Editing a minibinder against a DUF6176 family protein

The target is a DUF6176 family protein from an unclassified Halobaculum.

Target sequence: MADVVSTRERVEPGCEDRLREWMAEVKRRESEAMETLAHEGMVAEAAFLDEQPEATYLMYYMEAEDLDEVYEAFRSSPYEIDREHAAVVDEVLADDQPDEQPELLCHAVNGGAVDERDGGFSPGGVESDGAGSDGVESSGAESRESEDGADDE

Starting minibinder, 74 residues: SPDDDEEFTIFLPLMNESFILNRKDYEFYLGIVEFARAKVARRAGPGGPISEEAVNRVVMNAFKRDFPPILRRR

Folding the sequences together gives this model.
């Protein structure tokens, strides 16, 4: 059975464009980003920038067969893009965060559709010009991308 | 290390909780601490004092981000 999590963390005021630029860079480096998802065992991932009157939030949705494995793979990742991602997120997320994160109320999977998906990023969900959200292609593989580059020994 | 069964205990004050980490996760945690101190130092400015409370908060947030409750309940 798949593990599902969503996160919502406040972005440091003034860092929104830095985050957008980083996510655009992740999309330009799609080949490496897709390799990290395969390495982690991530099934589906989306990242959102949620702009509200009081603050802007970085939100993630992540689905994997084993999220423990996803996070472990991320923390031990040999990919430079993962270390860069962790550094950007650590810098752009605010120091004050609520203790609470989104509660999963329901998760439904259409088994027929899942069995037909390619393993990896969809070209239609990524950097075609004027393409949709940055979240689908971005390796926002982690609501936990803060620590990619901490250990490279 | 020829033996990867080393265990490291860390304590996060703002969570009032201890965790046992293997070496790879401990090295990752040390990276979190180093980052947190650098971030707080930049915010304090040149020569400014580093608030341990601020460091602890950045560490807690980064730790919760990269070691979610699912992993800690195993």
């Amino acid at each position: 059975m798949a593990d599902v999590v969503s996160t919502r963390e406040r972005v440091e005021p003034g860092c929104e464009d830095r985050l957008r630029e980083w996510m655009a860079e992740v999309k330009r480096r799609e080949s490496e980003a897709m390799e990290t998802l395969a390495h982690e065992g991530m099934v589906a991932e989306a990242a959102f920038l949620d702009e509200q009157p009081e603050a802007t939030y970085l939100m993630y949705y992540m689905e994997a067969e084993d999220l423990d494995e996803v996070y472990e793979a991320f923390r031990s990742s040999p990919y430079e893009i993962d270390r860069e991602h962790a550094a950007v997120v650590d810098e752009v997320l605010a120091d004050d965060q609520p203790d609470e994160q989104p509660e999963l109320l329901c998760h439904a999977v259409n088994g027929g559709a899942v069995d037909e998906r390619d393993g990896g990023f969809s070209p239609g969900g990524v950097e075609s010009d004027g393409a949709g959200s940055d979240g689908v292609e971005s390796s926002g593989a982690e609501s936990r991308e803060s620590e990619d580059g901490a250990d490279d020994e | 290390s020829p033996d990867d069964d080393e265990e490291f205990t860390i304590f996060l004050p703002l969570m009032n909780e201890s965790f046992i980490l293997n070496r790879k996760d401990y090295e990752f945690y040390l990276g979190i601490v180093e980052f947190a101190r650098a971030k707080v130092a930049r915010r304090a400015g040149p020569g400014g004092p580093i608030s341990e409370e601020a460091v602890n908060r950045v560490v807690m947030n980064a730790f919760k981000r990269d070691f979610p409750p699912i992993l800690r309940r195993r």

The target's site includes a helical patch around Tyr71 and Arg75 and an acidic stretch running from Asp90 and Glu91 in a helix to Asp95 in a loop. Two binder helices face it. All structures and changes in binding here come from computation, not measurement. Each round edits the template, meaning the best design so far.

Round 1. Binder Phe35, in helix 1, rests against target Asp90 and Glu91, while Asp66, in helix 2, makes a backbone hydrogen bond to target Arg75. Is p.Phe35Tyr with p.Asp66Asn a help, a hindrance, or neither? Result: A predicted hindrance. Asn66 keeps the bond, but the pose shifts, and binder Tyr35 and Arg42 lose contact with target Glu91. The added hydroxyl may fit poorly, though the paired edits leave the cause open.

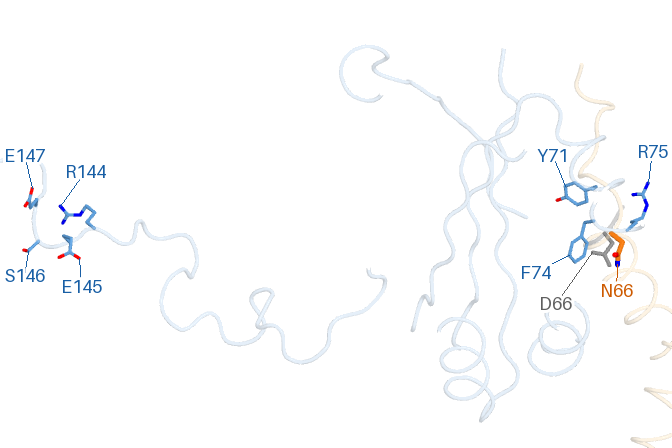
The p.Asp66Asn edit, with the old side chain gray, the new one orange, and target residues including Tyr71, Phe74 and Arg75 blue. In every panel, a dashed line is a polar contact in that particular model; the discussion ignores those that don't recur across predictions.

Round 2. Binder Ile32, in helix 1, has no lasting target contact, and Asp66 bonds to target Arg75. How does predicted affinity respond to p.Ile32Leu with p.Asp66Gln? Result: It falls. In a shifted pose, Leu32 grazes target Asp90, while Gln66 keeps the backbone bond and leans on target Phe74 and Arg75. These added contacts do not explain the decline.

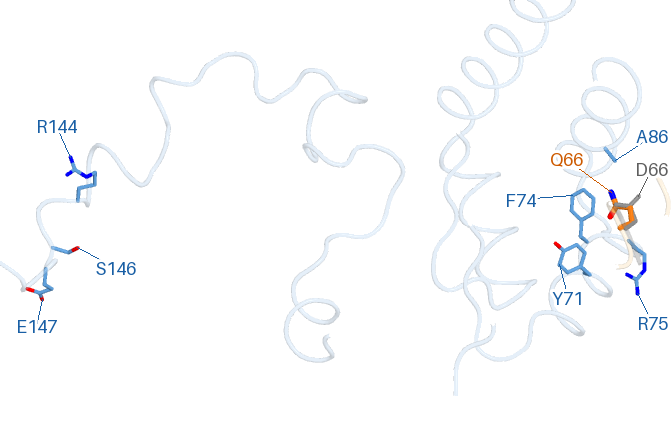
The p.Asp66Gln edit with target Tyr71, Phe74 and Arg75.

Round 3. Binder Phe67, in helix 2, lies against target Arg75. Does p.Phe67His make binding stronger or weaker? Result: Much weaker in the prediction, with no reliable placement of the binder. Histidine's smaller, more polar ring is probably a poorer partner for arginine.

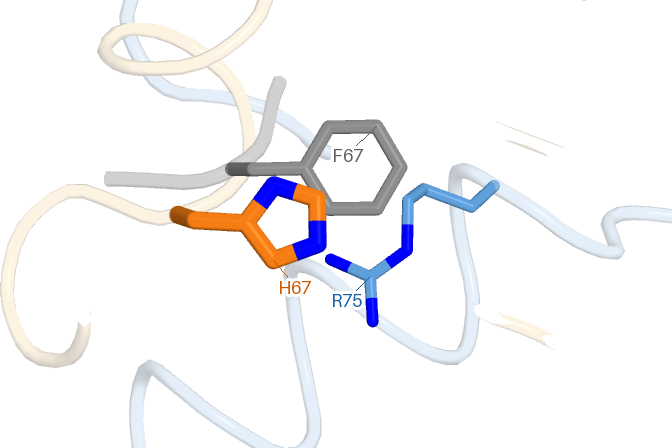
The p.Phe67His edit with target Arg75.

Round 4. Binder Arg43, in helix 1, forms a salt bridge with target Asp95. Is p.Arg43Phe bad news for binding? Result: Yes, predicted binding suffers badly, and the pose becomes uncertain. Phenylalanine cannot pair with a carboxylate, which suggests that positive charge matters here.

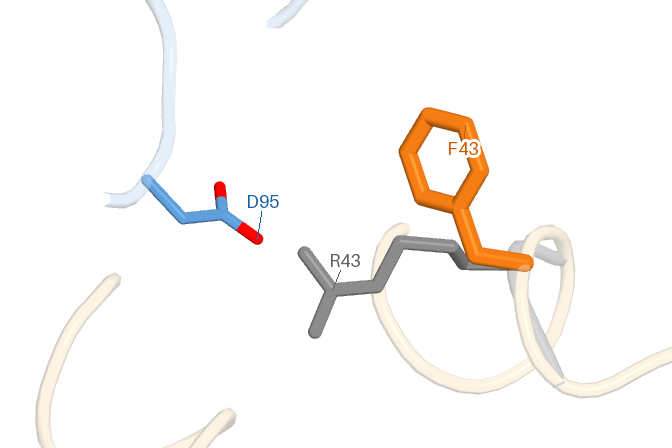
The p.Arg43Phe variant laid onto the template's pose, with target Asp95.

Round 5. In binder helix 2, Asn61 hydrogen-bonds to the target's Asp95 backbone and touches its Gln97. Binder Arg65 bridges target Glu9 and Asp90 and rests on Val89 and Leu93. Does p.Asn61Met with p.Arg65Glu qualify as an improvement? Result: It does not; modelled binding drops sharply, and no trustworthy pose emerges. Glutamate probably repels the two acids, and methionine lacks asparagine's bonding amide, but their effects cannot be separated.

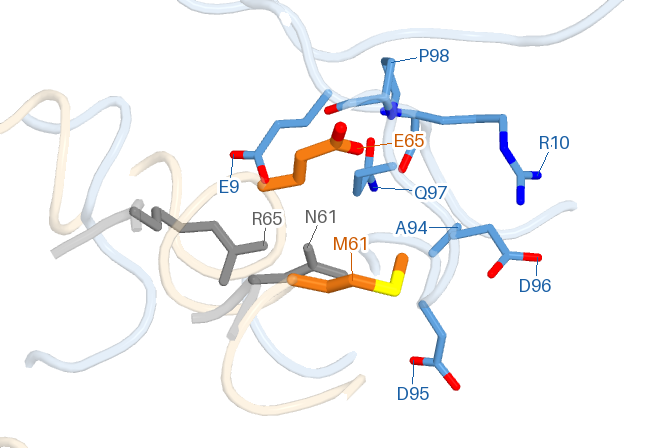
The p.Asn61Met and p.Arg65Glu variant laid onto the template's pose, with target Glu9, Asp95 and Gln97.

Round 6. Binder Asp66 bonds to target Arg75, and nearby binder Pro68 touches target Tyr71. Does p.Asp66Asn with p.Pro68Ala outperform the template? Result: Yes, it is predicted to, and both edits carry forward. The pose shifts, yet both contacts persist, so they offer no clear explanation. Replacing a rigid proline may let helix 2 settle better, but neither edit is tested alone.

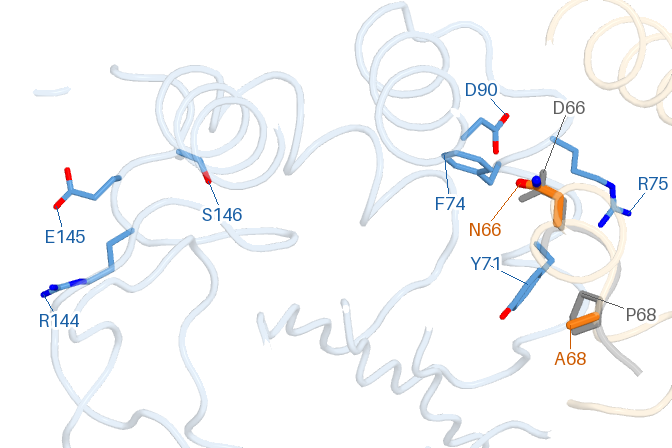
The p.Asp66Asn and p.Pro68Ala edits with target Tyr71, Phe74 and Arg75.

Round 7. Binder Lys39, in helix 1, hydrogen-bonds to the target backbone at Asp90, Glu91 and Leu93 and forms a salt bridge with Asp95. What is the verdict on p.Lys39Gly? Result: A large predicted hindrance. Gly39 holds none of these contacts, the pose moves, and binder Arg42 loses its bridge to target Glu91. Lysine appears to anchor this region, and glycine may also loosen the helix.

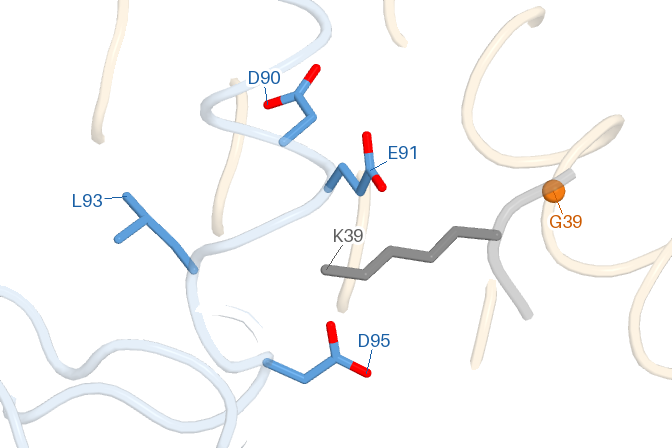
The p.Lys39Gly edit with target Asp90, Glu91, Leu93 and Asp95.

Round 8. Binder Phe35 sits against target Asp90 and Glu91. What does p.Phe35Trp do to predicted affinity? Result: It lowers it. Trp35 touches only Asp90, and the pose shifts. Binder Arg72 gains a salt bridge to target Asp3, but binder Lys39 loses its bonds to target Glu91 and Leu93. The larger ring may push that lysine out of place.

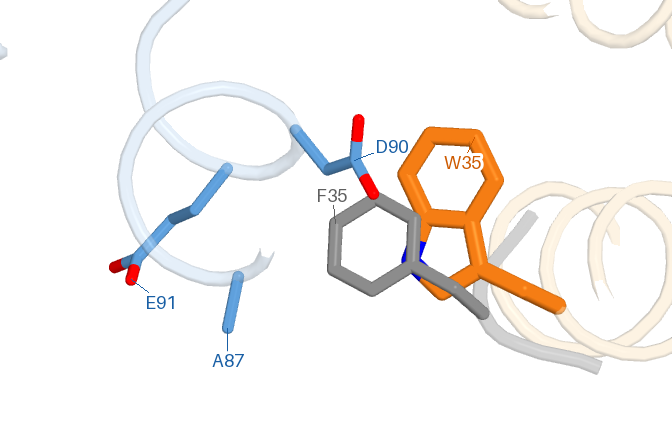
The p.Phe35Trp edit with target Ala87, Asp90 and Glu91.

Round 9. Binder Phe28, in helix 1, rests on target Arg75, and binder Arg57, in helix 2, on target Asp95. Is binding stronger or weaker with p.Phe28Ser and p.Arg57Tyr? Result: Far weaker, as computed, and the binder cannot be placed with confidence. Losing a ring beside Arg75, a positive charge near Asp95, or both could be responsible.

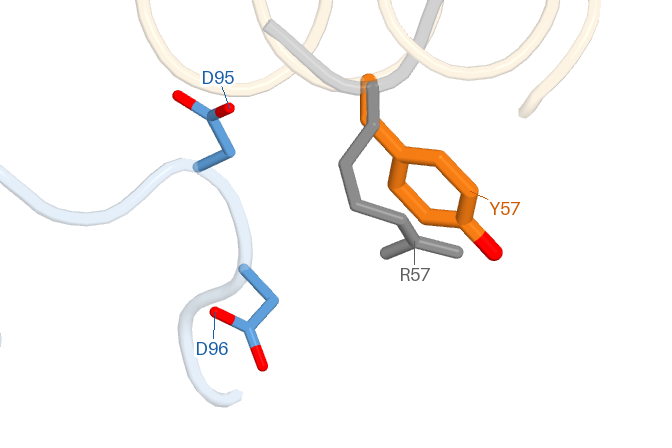
The p.Arg57Tyr edit with target Asp95 and Asp96.

Round 10. Binder Arg65 reaches target Glu9, Val89, Asp90 and Leu93, whereas binder Arg73, near the chain's end, has no stable partner. Is p.Arg65Lys with p.Arg73Ala bad news? Result: Yes, predicted binding suffers greatly. In a shifted pose, Lys65 retains only Asp90 and Leu93, and Ala73 remains unengaged. Arginine's broader charged group may be needed to span both acids, though the second edit could contribute.

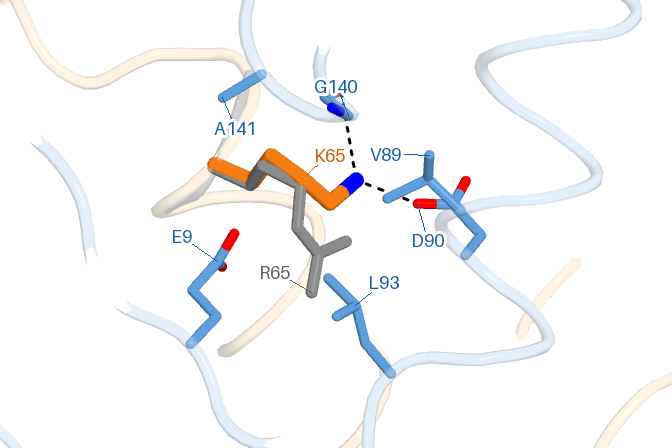
The p.Arg65Lys edit with target Glu9, Val89, Asp90 and Leu93.

Round 11. Binder Phe35 contacts target Asp90 and Glu91, and binder Ala68 contacts target Tyr71. If only improvements are kept, does p.Phe35Asp with p.Ala68Pro qualify? Result: It does not; expected binding goes down. The restored proline still touches Tyr71, but Asp35 finds no steady partner and the pose shifts. Repulsion from the target's acids is plausible, as is a cost from undoing part of round 6.

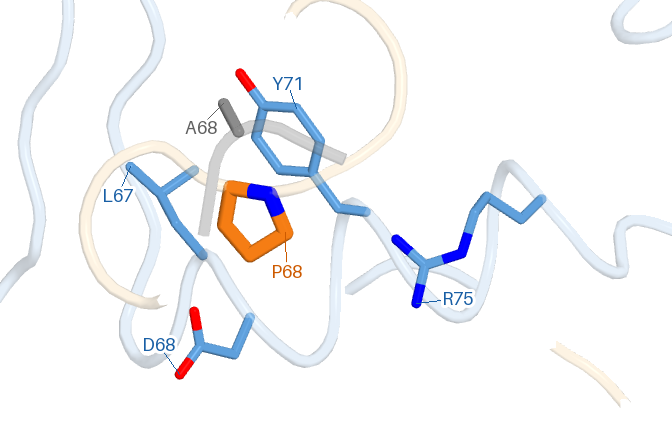
The p.Ala68Pro edit with target Leu67, Asp68, Tyr71 and Arg75.

Round 12. Binder Gly31, in helix 1, makes no consistent target contact. Is it fair to say that p.Gly31Phe outperforms the template? Result: Yes, in predicted binding, and it becomes the new template. Phe31 lies against target Arg83 and Ala86. As the pose adjusts, binder Lys24 reaches target Ser76 and binder Phe28 reaches Arg83. The ring probably fills unused space, and replacing glycine may steady the helix.

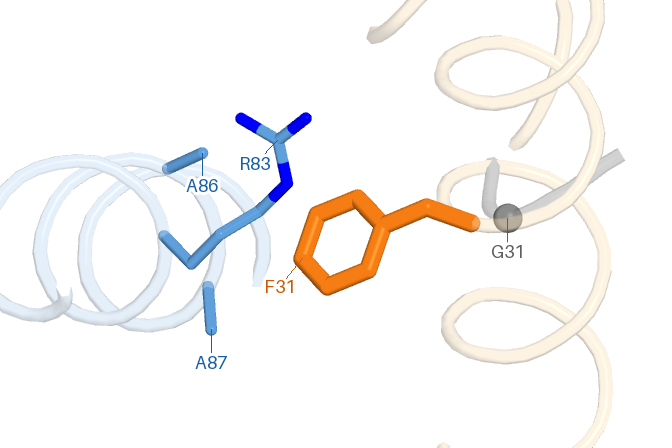
The p.Gly31Phe edit with target Arg83, Ala86 and Ala87.

Round 13. Binder Asn66 makes the backbone hydrogen bond to target Arg75. Does p.Asn66Val help, hinder, or neither? Result: It hinders modelled binding. Val66 keeps the bond and presses against target Phe74 and Arg75, while binder Phe31 loses target Ala86. As in round 2, extra packing here comes with no gain, and valine's branched shape may suit the helix poorly.

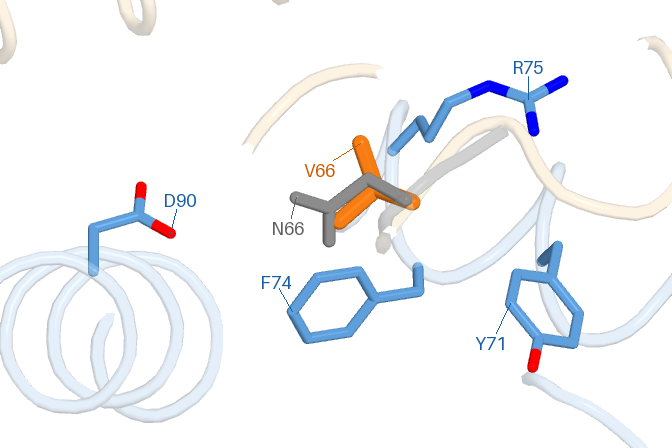
The p.Asn66Val edit with target Tyr71, Phe74 and Arg75.

Round 14. Binder Pro69, in helix 2, rests on target Asp68 and Tyr71. How does predicted affinity change with p.Pro69Leu? Result: It falls. Leu69 keeps both partners and adds target Leu67, so the contacts do not account for the loss. Proline may hold a useful backbone shape here.

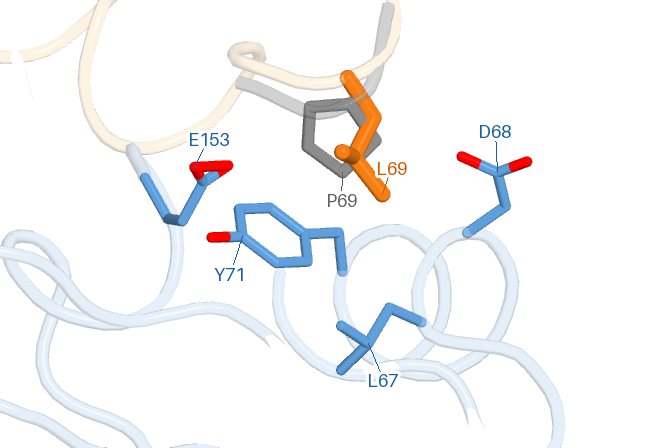
The p.Pro69Leu edit with target Leu67, Asp68 and Tyr71.

Round 15. In binder helix 1, Asp25 forms a salt bridge with target Arg75, and Phe31 covers target Arg83 and Ala86. Do p.Asp25Trp and p.Phe31Asp together leave binding stronger or weaker? Result: Much weaker by prediction, without a dependable pose. The pair removes a charge partner and a useful ring, and either loss could matter.

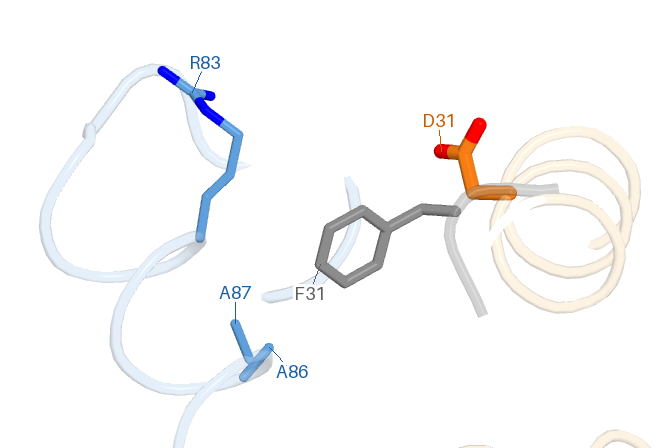
The p.Phe31Asp edit with target Arg83, Ala86 and Ala87.

Round 16. Binder Ile70, in helix 2, only brushes target Arg75. Is p.Ile70Leu bad news? Result: No, it is neutral news; predicted binding is about the same, and the template keeps isoleucine. Leu70 has no lasting contact, while binder Lys39 gains a backbone bond to target Glu91. Position 70 seems peripheral enough to tolerate this swap.

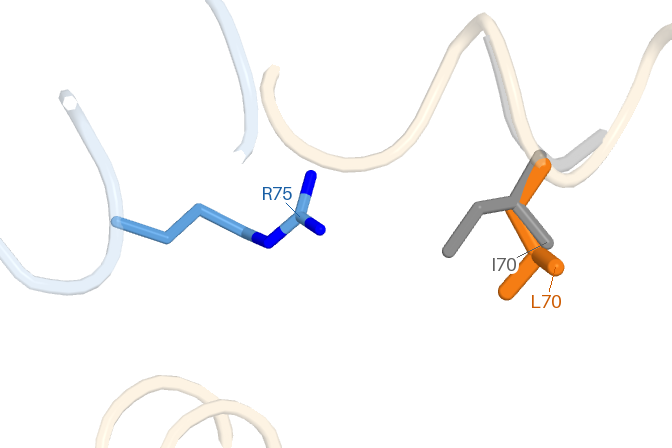
The p.Ile70Leu edit with target Arg75.

Round 17. Binder Phe35 now touches target Ala87, Asp90 and Glu91. Does p.Phe35Leu qualify as an improvement? Result: It qualifies; predicted binding goes up, and the edit is kept. Leu35 holds Ala87 and Asp90 but gives up Glu91, and binder Phe31 loses target Ala86. The contacts alone do not explain the gain, but a smaller nonpolar side chain may fit more easily.

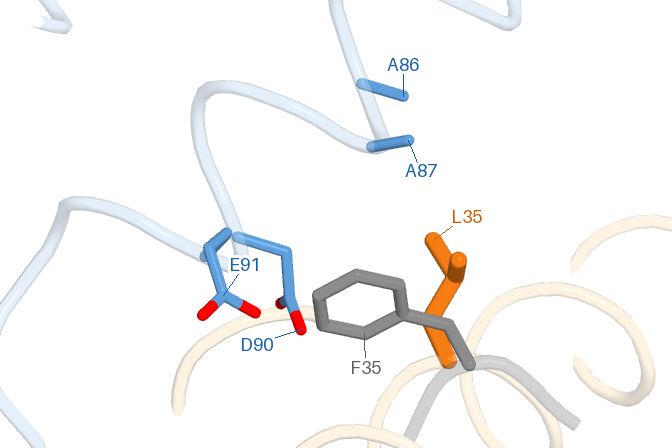
The p.Phe35Leu edit with target Ala86, Ala87, Asp90 and Glu91.

The best design overall comes from round 17 and carries p.Gly31Phe, p.Phe35Leu, p.Asp66Asn and p.Pro68Ala. It is predicted to bind far better than the starting design, with a confidently modelled interface.

Final sequence: SPDDDEEFTIFLPLMNESFILNRKDYEFYLFIVELARAKVARRAGPGGPISEEAVNRVVMNAFKRNFAPILRRR

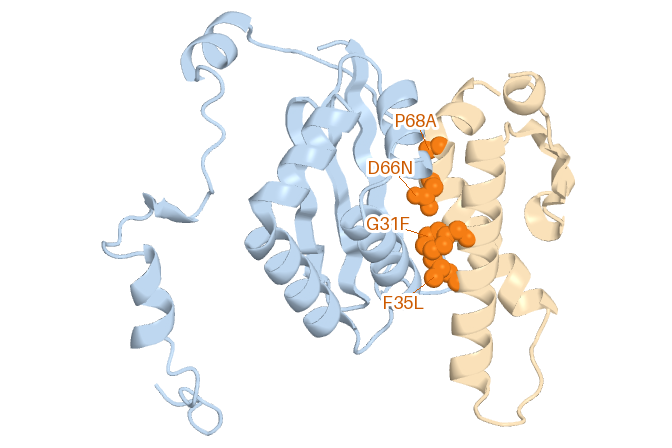
The whole final complex, with the target pale blue, the binder pale orange, and side chains that differ from the start as orange spheres.

What does this target want from a binder? Along its acidic stretch, the predictions favor well-placed positive charge: binder Lys39 and Arg43 at target Asp95, and binder Arg65 between target Glu9 and Asp90. In the final model, binder Arg42 and Lys64 add bridges to target Glu91 and Asp99, and binder Asn61 bonds to the loop's backbone. Around target Arg75, the favored arrangement is two binder rings, Phe28 and Phe67, with the acid Asp25.

Elsewhere on the binder, the predictions favor phenylalanine at 31 against target Arg83, a modest nonpolar leucine at 35, and Asn66 with Ala68, followed by Pro69, near target Tyr71. They argue against removing the charge at 39 or 43, and against Trp35, Val66, His67 or Leu69. Tyrosine or aspartate at 35 and lysine or glutamate at 65 also look unfavorable, though that evidence comes only from paired edits. Extra contacts alone are no guarantee of better predicted binding.